Client: The target is a DUF6884 domain-containing protein from Treponema.

Target sequence: MGKIIGLIACSSTKLGKNSPAEKYLAKDIYKGHTFILSKEEGLKKYKCEEWYILSGKYGLLDKDEYISYYNLYLGKQSTEYKKKWAEDVLNKLKSKYELKNDIFYIFGGKSYYEHLMPHLNCVVFRYKNSNCIDLDKKNEYRNGKPHDSKSDRIKK

Starting nanobody, numbered sequentially like the target: QVQLQESGGGLVQPGGSLRLSCAASGSISDLDIAGWYRQAPGKQREPVAISISADITGYAEPVKGRFTISRDNAQNKVYLQMNSLKPEDTAVYYCWLINQSQRRFSWGQGTQVTVSS

This is the structural model for those sequences.
Amino acid sequence: MGKIIGLIACSSTKLGKNSPAEKYLAKDIYKGHTFILSKEEGLKKYKCEEWYILSGKYGLLDKDEYISYYNLYLGKQSTEYKKKWAEDVLNKLKSKYELKNDIFYIFGGKSYYEHLMPHLNCVVFRYKNSNCIDLDKKNEYRNGKPHDSKSDRIKK
Amino acid sequence: QVQLQESGGGLVQPGGSLRLSCAASGSISDLDIAGWYRQAPGKQREPVAISISADITGYAEPVKGRFTISRDNAQNKVYLQMNSLKPEDTAVYYCWLINQSQRRFSWGQGTQVTVSS
Repeated sequence: MGKIIGLIACSSTKLGKNSPAEKYLAKDIYKGHTFILSKEEGLKKYKCEEWYILSGKYGLLDKDEYISYYNLYLGKQSTEYKKKWAEDVLNKLKSKYELKNDIFYIFGGKSYYEHLMPHLNCVVFRYKNSNCIDLDKKNEYRNGKPHDSKSDRIKK
Repeated sequence: QVQLQESGGGLVQPGGSLRLSCAASGSISDLDIAGWYRQAPGKQREPVAISISADITGYAEPVKGRFTISRDNAQNKVYLQMNSLKPEDTAVYYCWLINQSQRRFSWGQGTQVTVSS
């Protein structure tokens, strides 16, 4: 029986932009809305047993590592960088898991999954440019009817 | 292990429609996650559509508004309705299923879709 592992793409919004020497737990430094929802709701909803951060700088990043602010967006890097990045991530995953039996849930966009996906039993829950289901409940449709929690803000 | 078999592929002109079907050999529950990937010659496999439940679906940007994933858990089937097909949609389409309770990922063998004038 395989494990279900969550892989959550980092966000550009991070703590410590004005304090680059400060260190934060990796699970706490990323403040992007999609990252937080994936961490707080997605992992539980899909019963991920273990999870890691996909960092453009650090590759497969343990949630309990201490890191400082950095400014590197994987999507703007060369194809060669992205392929090397993915190779490094896959090597770490191979050292920890059975890639043919274990299941990987990727919460992230194309730049993070494109070179991983051919080598993993994986599902991608967020297509950044693709109207994939956003784990943000404010944008989720239920029972075939649109639901927009922001509409409640119009009525006081 | 659940076995998956795709059908409904074929040759179609640009602007045409196809409906892919994926038959599962075992039960599909509301807790199971299903979807479609595709792979064109010389390109990487890419996601197409996902069904997290009967009511919760998602699509890759190139197919949004043209493709619809659905499923019929009672008949153990997953579907992909493909409308307004383009030459860029030419690929082998693979059905996949995650049985959450057994923690098993299953792939179909694929069905060829060719969009050519």

Consultant: Every structure and effect here is a prediction, with no binding measurements behind it.

Client: What does I98W do? The nanobody's Ile98, in CDR3, rests on target Ile103, Tyr105 and Val123.

Consultant: It brings a large predicted loss, with no reliable binding pose. Those target residues lie on strands, and the space over them is probably too tight for tryptophan's double ring.

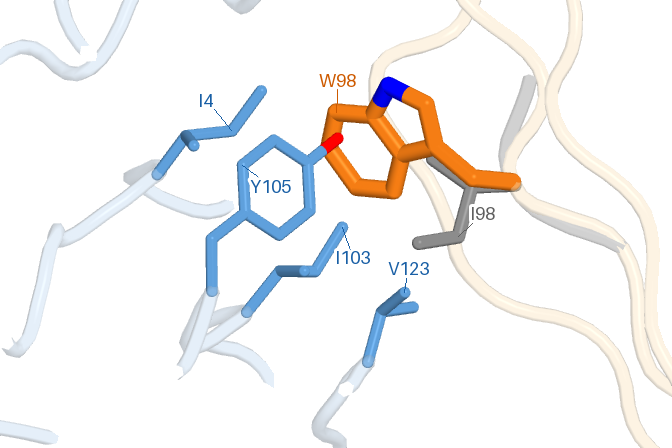
I98W by target Ile103, Tyr105 and Val123, with old side chains gray, new ones orange and target residues blue. Dashes in these pictures mark polar contacts in a single prediction; the text counts only contacts that most of the models share.

Client: What about I33P/I50P/G58L/S101D? Ile33 in CDR1 meets target Tyr46. In CDR2, Ile50 meets target Phe125 and Gly58 grazes Asn131 and Ile133. Ser101 in CDR3 has no lasting contact.

Consultant: The predicted effect is negative. The nanobody shifts, Leu58 reaches target Val124, Arg126 and Leu135, and Asp101 pairs with target Lys47. However, positions 50 and 52 both lose target Phe125, which Pro33 picks up. The prolines may strain the backbone, though no replacement is isolated.

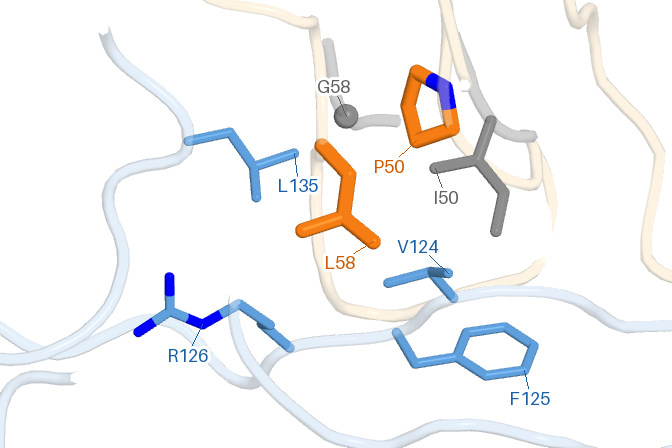
G58L and I50P near target Val124, Phe125, Arg126 and Leu135.

Client: And I50L/G58K, again changing the residue on target Phe125 and the glycine near Ile133?

Consultant: This is predicted to weaken binding, and no dependable pose emerges. Lysine may be hard to accommodate where glycine sat, but this pair alone cannot show that.

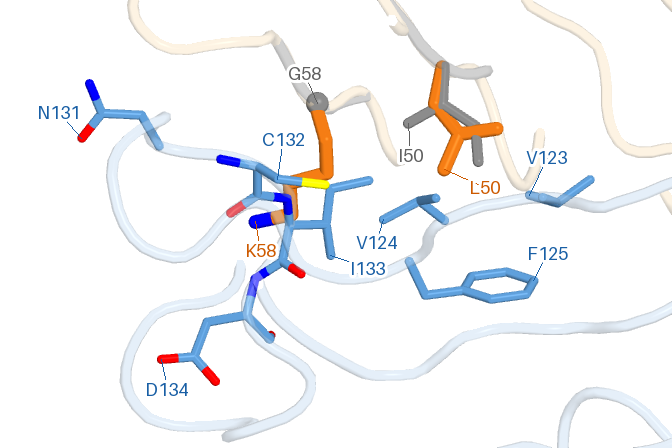
G58K and I50L near target Phe125, Asn131 and Ile133.

Client: How does G58D/I98L/Q100R/F105L fare? Besides Gly58 and Ile98, it changes CDR3's Gln100, hydrogen-bonded to target Tyr105, and Phe105, which lies against target Ile103 and Asn121.

Consultant: It is predicted to be very damaging, leaving the pose uncertain. Altering so much of CDR3 may spoil its fit over the target's strands.

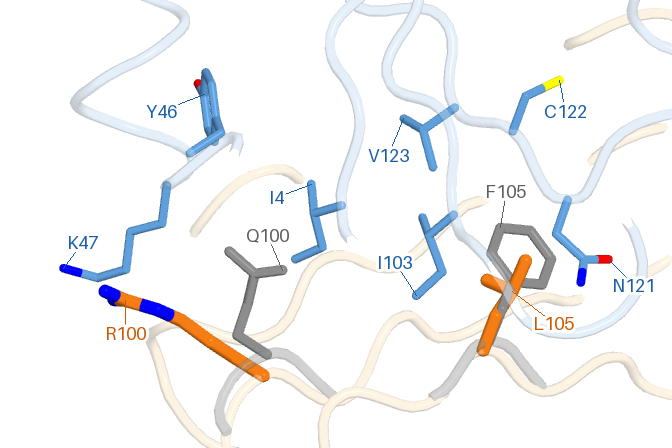
F105L and Q100R near target Tyr46, Ile103 and Asn121.

Client: Suppose we take I50L/S101T, pairing the change at target Phe125 with one at the uninvolved Ser101?

Consultant: That is predicted to be tolerated, with no real change, so we stay with the starting design. Leu50 moves to target Cys132 and Ile133, and Thr101 brushes target Met1. Leucine seems acceptable here, which points toward Lys58 as the earlier difficulty.

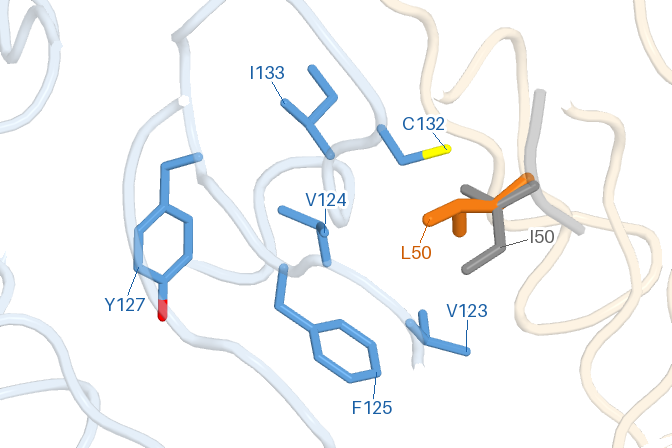
I50L among target Phe125, Cys132 and Ile133.

Client: What happens with I56T/Y59G in CDR2? Ile56 leans on target Ile133, while Tyr59 only skims target Asn131.

Consultant: There is a predicted gain, making this the best design so far. Neither new residue holds a steady contact. As the pose adjusts, framework Arg45 settles against target Met117 and the nanobody's Ile52 leaves Phe125. Smaller side chains may allow better seating, but the contacts offer no clear explanation.

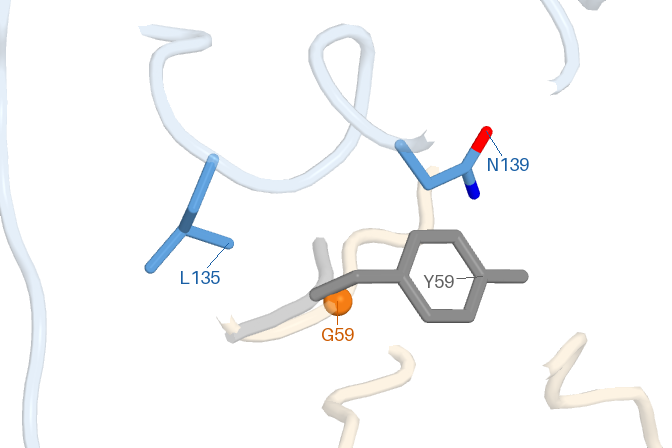
Y59G near target Leu135 and Asn139.

Client: From there, what about L31F/I52V/T57N/G59F? Leu31 in CDR1 and Gly59 lack stable contacts, Ile52 sits on target Tyr46, and Thr57 lightly touches target Leu135 and Asn139.

Consultant: The combination is predicted to strengthen binding, and all four replacements carry forward. Val52 keeps target Tyr46, Asn57 grazes target Ile133 and Ile154, and neither phenylalanine engages the target steadily. The pose moves, so the benefit may be indirect.

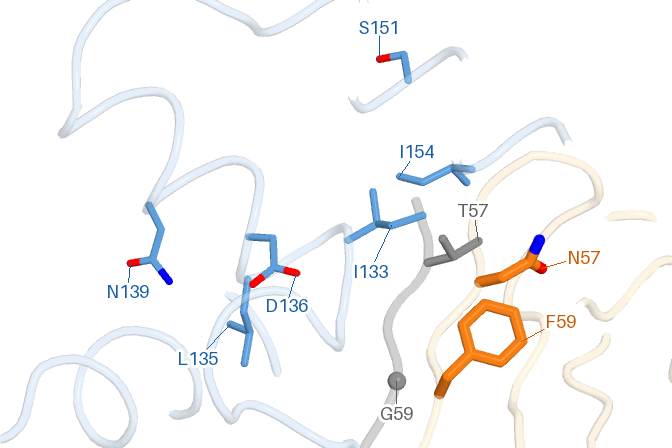
G59F and T57N near target Ile133, Leu135, Asn139 and Ile154.

Client: And R103F? Arg103 in CDR3 lies along target Met1, Gly2 and Ile4, with a backbone hydrogen bond to Gly2 and a salt bridge to Glu49.

Consultant: The predicted effect is strongly negative, with no convincing pose. Arginine offers a long, flexible stem for packing and a positive tip for the glutamate. A rigid, neutral ring probably cannot do both jobs.

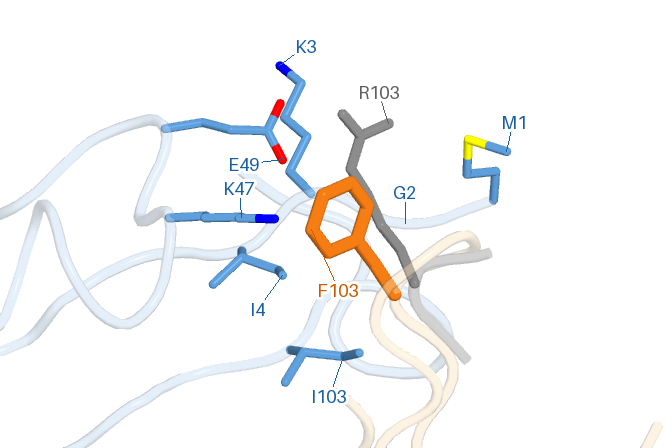
R103F beside target Met1, Gly2, Ile4 and Glu49.

Client: How about F59Y/I98P/R104K/F105W? Phe59 has no firm contact, Ile98 covers target Ile103, Tyr105 and Val123, Arg104 just reaches Ile103, and Phe105 meets Ile103, Asn121 and Cys122.

Consultant: A large loss is predicted, and the pose is unresolved. Proline could distort CDR3 and tryptophan could crowd it, but their effects cannot be separated.

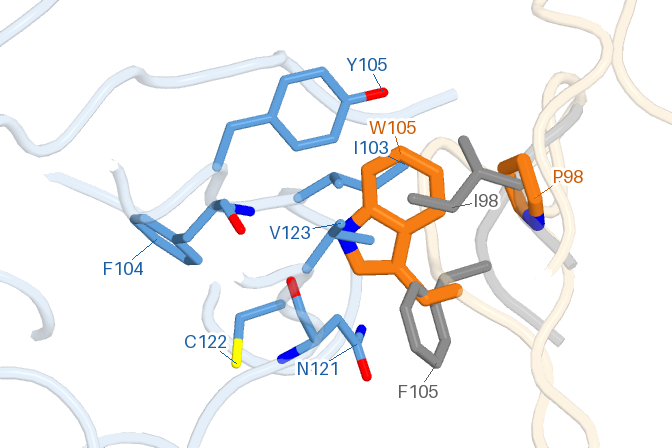
F105W and I98P near target Ile103, Tyr105, Asn121 and Val123.

Client: What does I98V do at that patch of target Ile103, Tyr105 and Val123?

Consultant: It is predicted to be advantageous and joins the best design so far. Val98 touches those residues only lightly, while the nanobody's Gln100 gains packing on target Ile4 and a hydrogen bond to the Tyr46 backbone. Valine keeps isoleucine's branched shape with one carbon fewer, which probably lets the loop settle better.

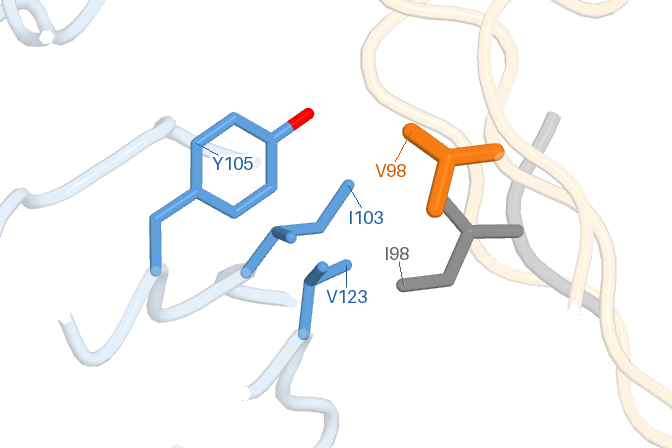
I98V facing target Ile103, Tyr105 and Val123.

Client: And N57Y/R103M? Asn57 brushes target Ile133, and Arg103 still holds target Met1, Gly2, Ile4 and Glu49.

Consultant: This is predicted to weaken binding greatly. Tyr57 finds target Asn143, but Met103 retains only Ile4. A salt bridge between framework Lys64 and target Asp134 also disappears. Methionine has length without charge, so losing the Glu49 pairing probably contributes.

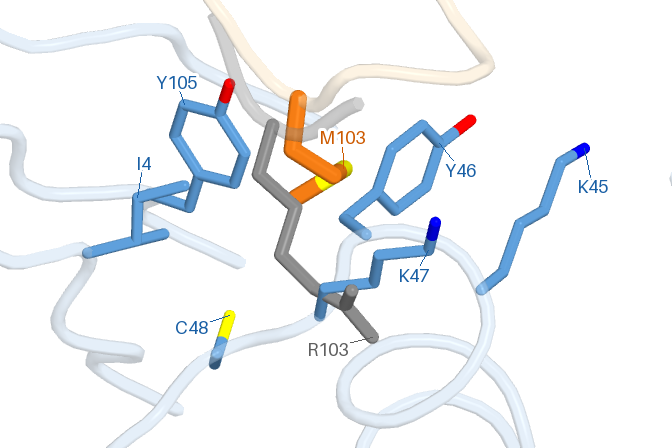
R103M near target Ile4, Tyr46 and Lys47.

Client: What about T56Y? In the best design so far, Thr56 now lies against target Asn131 and Ile133.

Consultant: The predicted effect is neutral, so threonine stays. Tyr56 meets target Asp134 and the nanobody's Ile33 gains Phe125, but its Ile50 loses Leu135, Gln100 loses Ile4, and the Lys64 salt bridge breaks. The changes appear to cancel out.

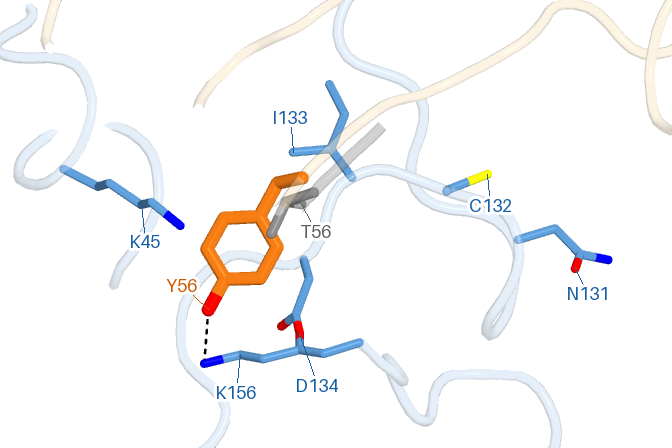
T56Y near target Asn131, Ile133 and Asp134.

Client: How does G58P/R103Y do? Gly58 skims target Ile133 and Leu135, and Arg103 spans the target's N-terminus and Glu49.

Consultant: It gives a large predicted loss. Tyr103 lies along target Met1 through Ile4 and hydrogen-bonds to Glu49, but the nanobody shifts, its Ile33, Ile50 and Thr56 all lose contacts, and Pro58 only grazes target Arg126. A neutral hydrogen bond may be a poor substitute for the salt bridge, though proline could also be responsible.

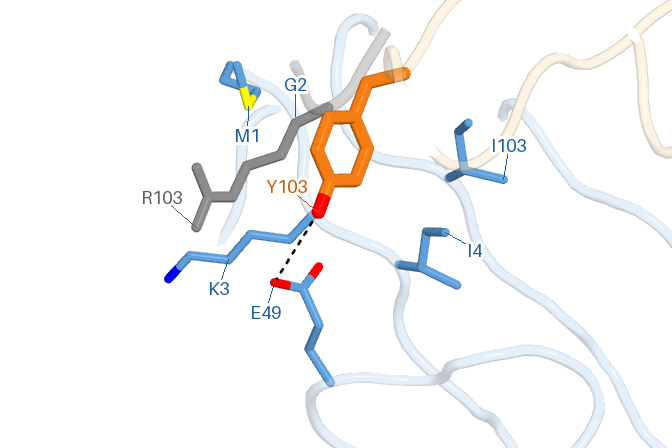
R103Y beside target Met1, Gly2, Lys3, Ile4 and Glu49.

Client: And A54P/F59I/R103V/F105Y? Ala54 in CDR2 has no regular partner, Phe59 brushes target Leu135, Arg103 pairs with target Glu49, and Phe105 covers Ile103, Asn121 and Cys122.

Consultant: The variant is predicted to be highly damaging and has no trustworthy pose. Valine lacks arginine's reach and charge, a plausible cause among the four changes.

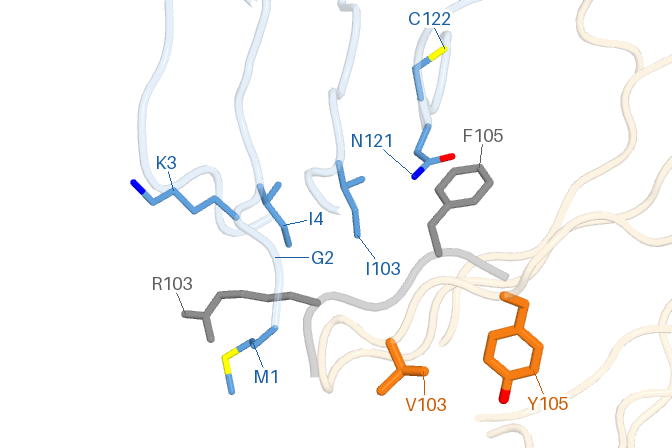
R103V and F105Y near target Met1, Ile4, Ile103 and Asn121.

Client: What of I33Y/W96M/R103Y/F105L? Ile33 contacts target Tyr46 and Tyr105, Trp96 in CDR3 rests on target Val123, and Arg103 and Phe105 sit as just described.

Consultant: The predicted effect is heavily negative, and the pose is too uncertain to read. Removing the charge and two aromatic contacts together probably leaves CDR3 poorly anchored.

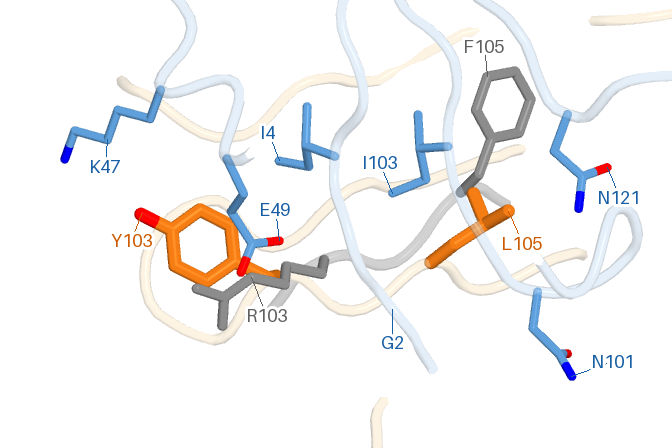
R103Y and F105L near target Ile4, Glu49, Ile103 and Asn121.

Client: And D55S? Asp55 in CDR2 makes no sustained target contact.

Consultant: It is predicted to be tolerated, without a gain, so aspartate stays. Ser55 is equally unengaged, suggesting the charge matters little. The pose shifts and sheds contacts with target Pro118, Ile133 and Leu135, which leaves the unchanged result partly unexplained.

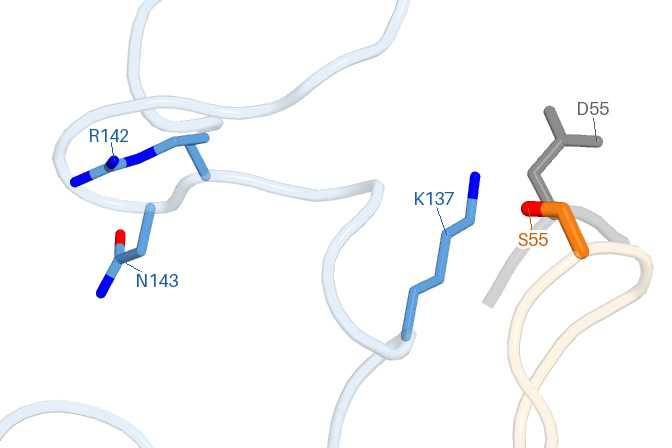
D55S near target Lys137, Arg142 and Asn143.

Client: Which design is best overall?

Consultant: The one carrying L31F/I52V/I56T/T57N/Y59F/I98V. It is predicted to bind far more strongly than the starting nanobody, with a confidently modelled interface.

Its sequence is: QVQLQESGGGLVQPGGSLRLSCAASGSISDFDIAGWYRQAPGKQREPVAISVSADTNGFAEPVKGRFTISRDNAQNKVYLQMNSLKPEDTAVYYCWLVNQSQRRFSWGQGTQVTVSS

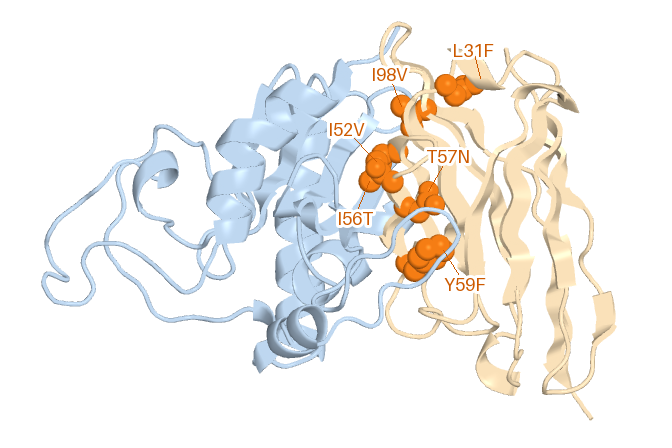
The final complex, with the target pale blue, the nanobody pale orange and side chains that differ from the start as orange spheres.

Client: What does this target want from a binder?

Consultant: In CDR3, the predictions favor arginine at 103, lying along the target's N-terminus and pairing with Glu49, and a small branched residue at 98. Around them, aromatic Trp96 and Phe105 cover target Val123 and Ile103, and polar Gln100 bonds to the target's Tyr46 backbone, although these three were never changed alone.

In the other loops, the favored design places aliphatic Ile33, Ile50 and Val52 against target Tyr46, Phe125, Ile133 and Leu135. Its framework contributes too: Tyr37, Gln44, Arg45 and Pro47 meet the target helix from Tyr113 to Pro118, and Lys64 pairs with target Asp134. Positions 55, 56 and 59 appear more permissive.

The predictions argue most clearly against a bulky ring at 98 or loss of the arginine at 103. Replacing Gly58 or introducing prolines also accompanies predicted losses, but only in combinations, so that caution is less certain.